# A minibinder against an Xcc1710-like domain

The target was an Xcc1710-like domain-containing protein from Rhodospirillales, possibly one domain of it: MPPLRELDQAERRIERYGAGGFRISGMSHEGGVLVTSGRVAPWSVAALDALDAAAMAPLIARRDDYEFVLIGCGAQFGLLPKAAKQALRDAGIRFDVMDTGAACRTYNVLVAEGRRVAAALLPVP

The starting design was a minibinder of 79 residues: MKFLDDKKAYIIKQTLEKLLEKYYNSPDNQYHVIFDNDEDRFHIIRGGKRAFIDIPPDEDVTKKELKKMLKKVIKEMKQ

Nothing was measured: all structures and outcomes described here were computed.

The site centred on a target strand running from F95 to M98. Around it lay the target's hydrophobic F68, F77, V109 and L110 and its basic K85, R89, R94 and R115. The binder's first strand and the following loop formed hydrogen bonds along this target strand, while its first helix reached target F77, K85 and D96. Each candidate was made by mutating the current lead, initially the starting design, and was compared with it.

## The first strand and first helix

The first candidate combined F35→Y + N37→Y. Binder F35 had made a backbone hydrogen bond to target D96, while binder N37 had hydrogen-bonded to target R89 and F95 and rested against the latter. Predicted binding was essentially unaffected, and the pair was not kept. The binder's backbone bonds survived. Y37 lost a side-chain hydrogen bond but added contact with target D96 and V97, perhaps an even trade, and binder D38 lost contact with target R94.

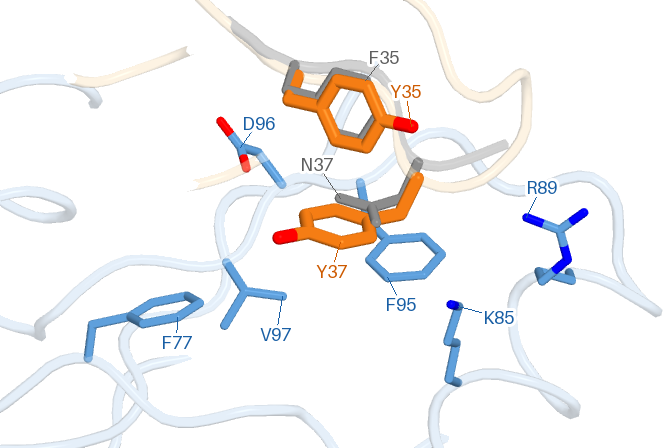
F35→Y + N37→Y near target R89, F95, D96 and V97, with old side chains in gray, new ones in orange and target residues in blue. In every panel, a dashed line is a polar contact in that particular model; the discussion ignores those that don't recur across predictions.

K13→F replaced a helix lysine that had formed a salt bridge with target D96. Given this mutation, the candidate was expected to fall far short of the current lead in binding. No reliable bound arrangement emerged, plausibly because a phenyl ring offered the aspartate neither charge nor hydrogen bonds.

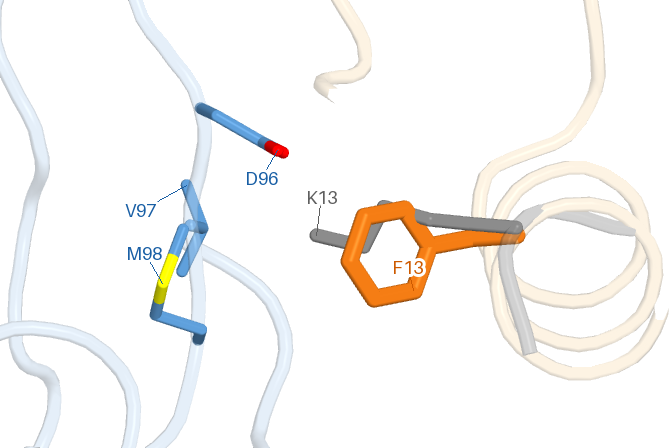
K13→F laid onto the current lead's pose, beside target D96, V97 and M98.

Y10→F + K13→T altered the same lysine along with binder Y10, which had leaned on target F77. The computed verdict was a large loss, with the binder's placement uncertain. Removal of the salt bridge was again a likely cause, although the missing tyrosine hydroxyl could have contributed.

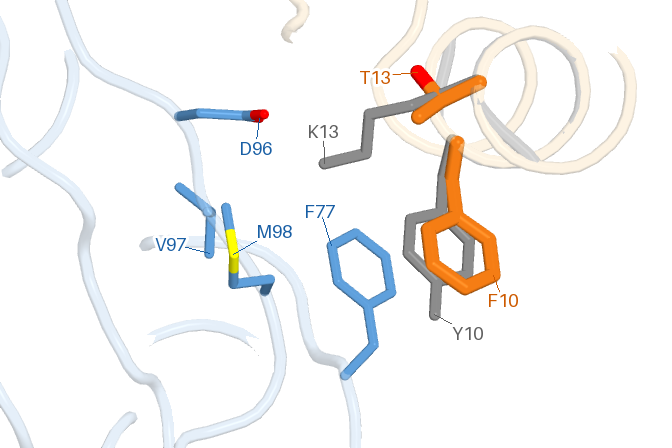
Y10→F + K13→T laid onto the current lead's pose, near target F77 and D96.

I34→T + F35→W changed the first strand, where binder I34 had touched target F68, D96 and L110, and the backbone of binder F35 had bonded to target D96. With this pair, affinity was predicted to decrease sharply. The complex was poorly defined. Threonine may have covered the hydrophobic patch badly, or tryptophan may have crowded the strand.

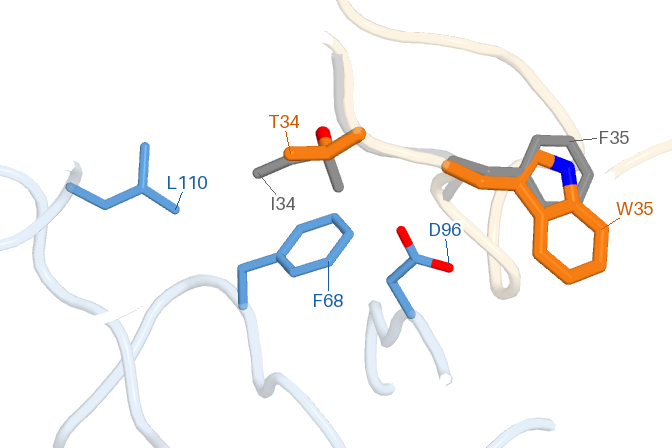
I34→T + F35→W superimposed on the current lead's pose, with target F68, D96 and L110.

In H32→K + E39→W, the binder's histidine had lain against target V109 and its glutamate had paired with target R94. The modelled consequence was weaker binding. No dependable contacts could be read, but adding a positive charge and removing a negative one may have suited this basic site poorly.

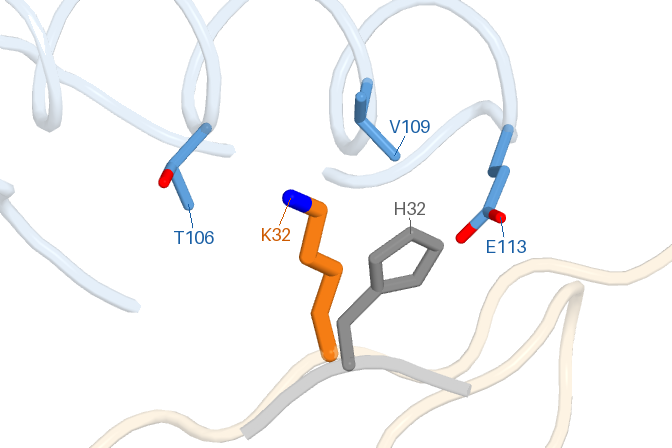
H32→K beside target T106, V109 and E113.

## The rim and centre of the interface

G47→K put a long side chain on a binder loop residue that had only grazed target E113 and R115. Predicted binding was little changed, and the glycine stayed. K47 made a backbone hydrogen bond to target E113, apparently of little net value.

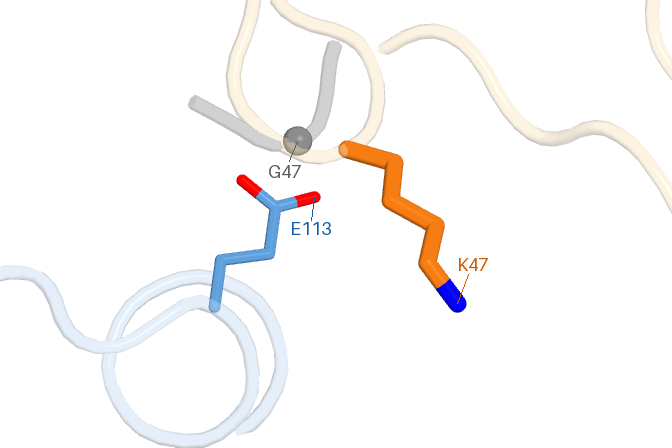
G47→K next to target E113.

K13→Y exchanged the helix's salt-bridge partner for target D96 for a polar aromatic residue. This candidate was expected to bind far less well than the current lead, and it could not be placed reliably. Tyrosine, like phenylalanine and threonine, lacked a positive charge, which suggested that a hydroxyl was no substitute for the ion pair.

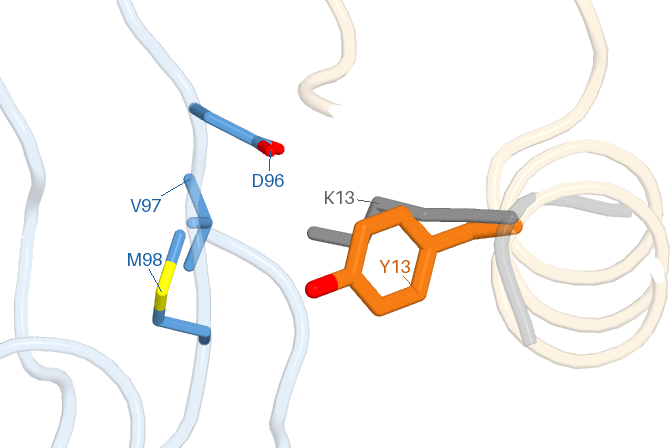
K13→Y overlaid on the current lead's pose, facing target D96, V97 and M98.

F35→N was assessed alone, at the binder position whose backbone had bonded to target D96. The predicted verdict was a heavy loss, leaving no well-defined complex. That contact did not explain the result, since asparagine has the same backbone. The ring may instead have supported the binder's own fold, and asparagine is also a poor strand former.

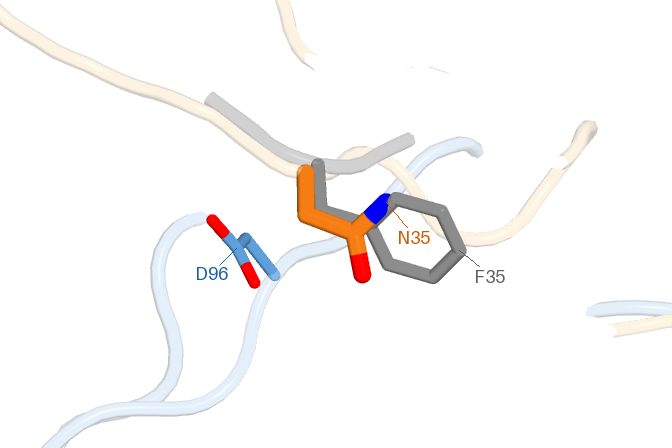
F35→N alongside target D96.

N37→R + R50→W replaced binder N37, bonded to target R89 and F95, and binder R50, which had sat near the like charges of target R94 and R115. With both in place, affinity was expected to decrease. The bound geometry was uncertain. Any relief of repulsion at binder position 50 may have been outweighed by tryptophan's bulk or by a new positive charge near target K85 and R89.

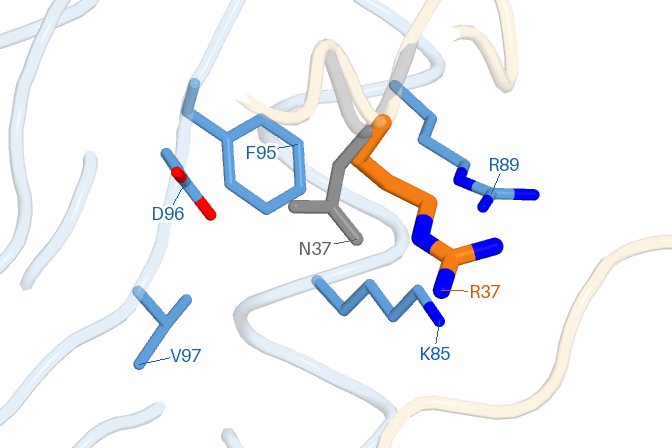
N37→R laid onto the current lead's pose, near target K85, R89 and F95.

K49→R concerned a residue of the binder's third strand that had scarcely reached target R115. In the prediction, binding held, and the mutation was not retained. R49 formed a backbone hydrogen bond to target R115, but a swap that preserved charge at the rim seemed to matter little.

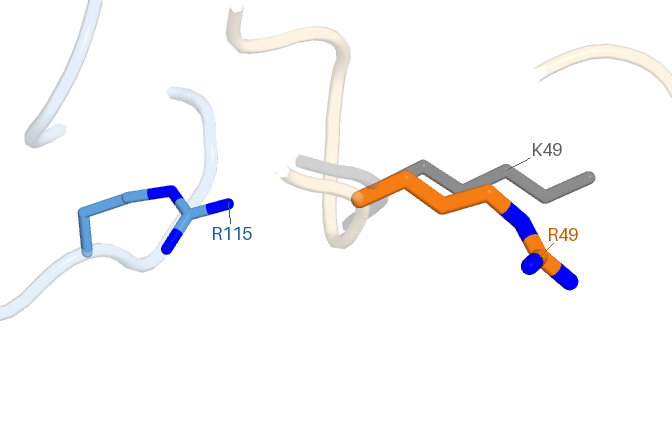
K49→R beside target R115.

D36→E + N37→R altered binder D36, which had touched target F68 and formed a salt bridge with target R94, and binder N37, the partner of target R89 and F95. Modelled binding was greatly diminished, and no trustworthy pose was found. The longer acid may have fitted badly, or the arginine may have been repelled; neither was tested alone.

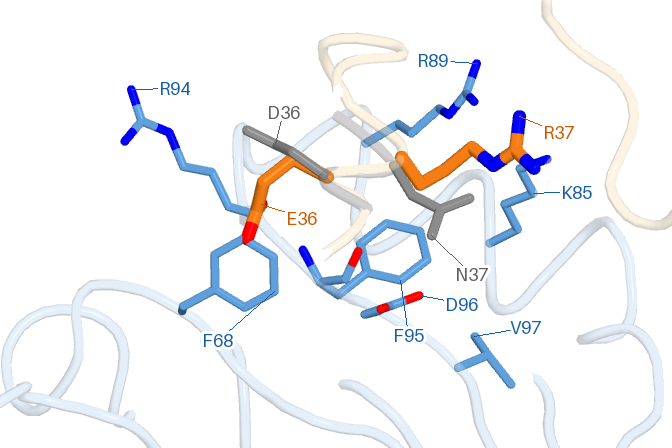
D36→E + N37→R superimposed on the current lead's pose, with target F68, R89, R94 and F95.

F35→T + K49→W changed the binder residues that had bonded through the backbone to target D96 and brushed target R115, respectively. Given the pair, the candidate was expected to trail the current lead by a wide margin. Its contacts were unresolved. Threonine generally suits strands, so the result hinted that the ring at binder position 35 mattered in itself, though the tryptophan could have shared the blame.

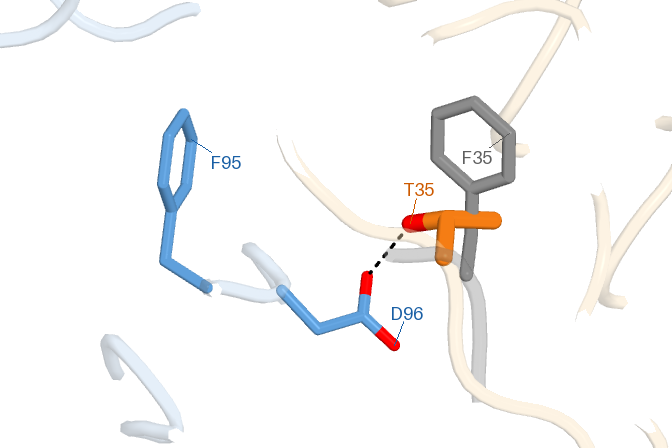
F35→T near target F95 and D96.

Y10→H put a smaller ring where the binder's tyrosine had met target F77. The computed verdict was neutral, and tyrosine was kept. H10 still lay against target F77, suggesting that either ring could serve.

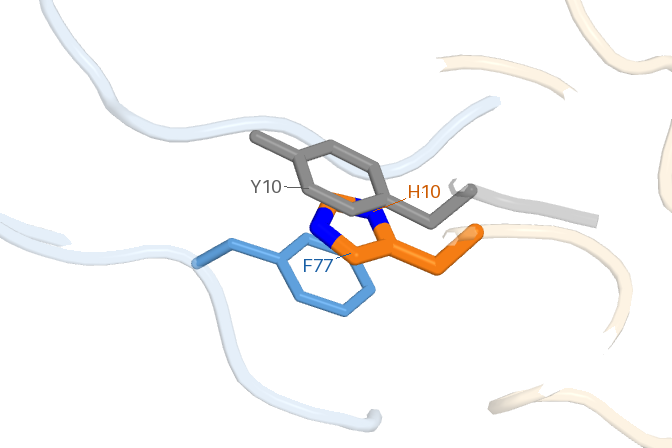
Y10→H against target F77.

## The target's arginines

F3→I + D36→E replaced binder F3, which had rested on target R89, and binder D36, which had engaged target F68 and R94. Affinity was predicted to fall, and the binder's position became uncertain. As the second loss involving glutamate at binder position 36, this was consistent with a preference for the shorter acid, but removal of the F3 ring was another possible cause.

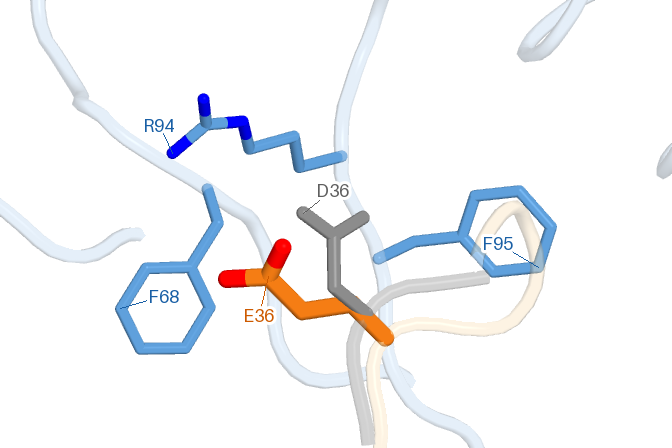
D36→E among target F68, R94 and F95.

H43→E introduced an acid on the binder's second strand, where histidine had made only glancing contact with target F68. The predicted consequence was improved binding, and this candidate became the current lead. E43 formed salt bridges with target R94 and R115, while binder E39 gave up its bridge to R94. A carboxylate reaching both arginines probably complemented this positive patch better.

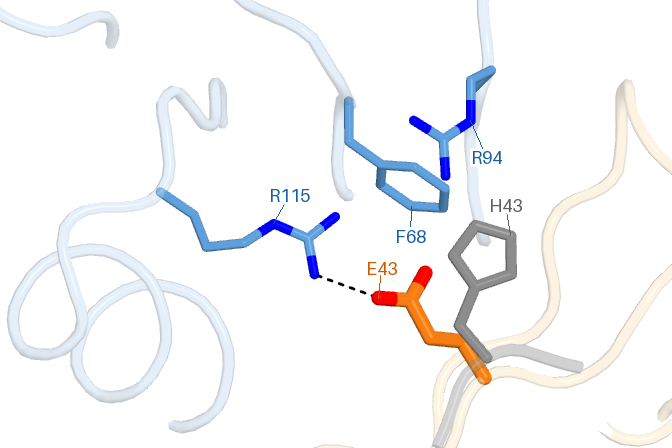
H43→E with target F68, R94 and R115.

## The loop after the first strand

N37→M + D38→W was examined with E43 in place. Binder N37 had bonded to target R89 and F95, and binder D38 had lain along target G92, I93 and R94. Modelled binding was enhanced, and both mutations were carried forward. M37 kept the backbone bonds, lost the side-chain bond to target F95 and gained contact with target V97. W38 kept the loop contacts, pressed against target R89 and hydrogen-bonded to its backbone. Elsewhere, binder D6 lost contact with target L79. Fuller packing and the new bond probably helped, but neither mutation could be credited alone.

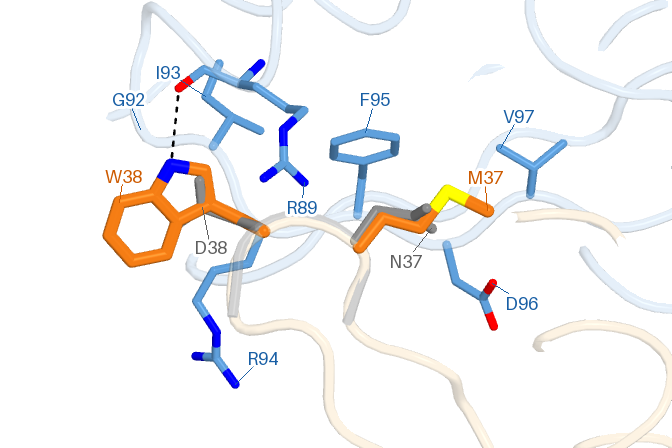
N37→M + D38→W beside target R89, G92, I93, R94, F95 and V97.

W38→Q replaced that new tryptophan, which had bonded to target R89 and covered target G92, I93 and R94. Given this mutation, the candidate was expected to surpass the current lead in binding, and it took over. Q38 preserved those contacts and added a hydrogen bond to the backbone of target I93. A flexible amide, able both to donate and to accept hydrogen bonds, probably matched this stretch of backbone better than an indole.

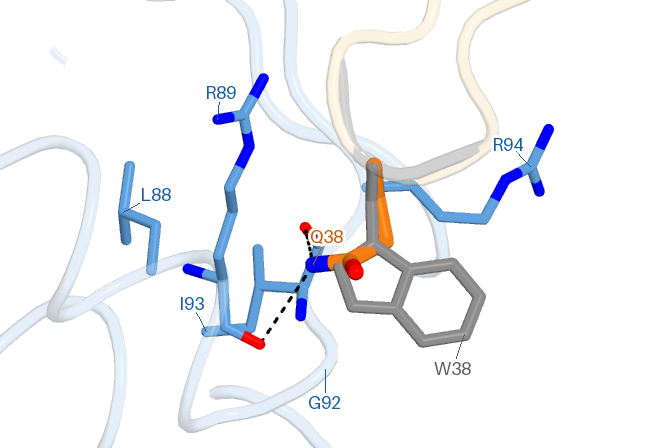
W38→Q near target L88, R89, G92, I93 and R94.

## The interface as a whole

The best design carried N37→M + D38→Q + H43→E relative to the start. It was predicted to bind far better, through a confidently modelled interface.

Its sequence was: MKFLDDKKAYIIKQTLEKLLEKYYNSPDNQYHVIFDMQEDRFEIIRGGKRAFIDIPPDEDVTKKELKKMLKKVIKEMKQ

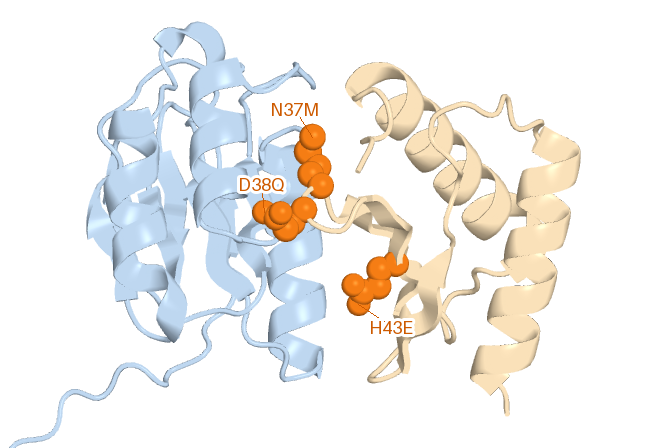
The final complex, with the target in pale blue, the binder in pale orange and side chains that differ from the start as orange spheres.

The predictions favored a binder whose backbone bonded to target F95 and D96, supported by a lysine at binder position 13 paired with D96. They favored phenylalanine or tyrosine at binder position 35, probably for structural support. Binder I34 and D36, facing target F68 and, for the acid, R94, also appeared worth keeping, although both were changed only alongside other residues.

The predicted gains came from an acid at binder position 43 reaching target R94 and R115, and from a binder loop combining hydrophobic methionine at 37, against target F95 and V97, with a hydrogen-bonding amide at 38. Binder positions 10, 47 and 49 tolerated histidine, lysine and arginine, respectively, without benefit. The predictions argued against removing the charge at binder position 13 or placing a small polar residue at 35 and, less conclusively, against lengthening the acid at 36 or bringing an arginine at 37 toward this already basic surface.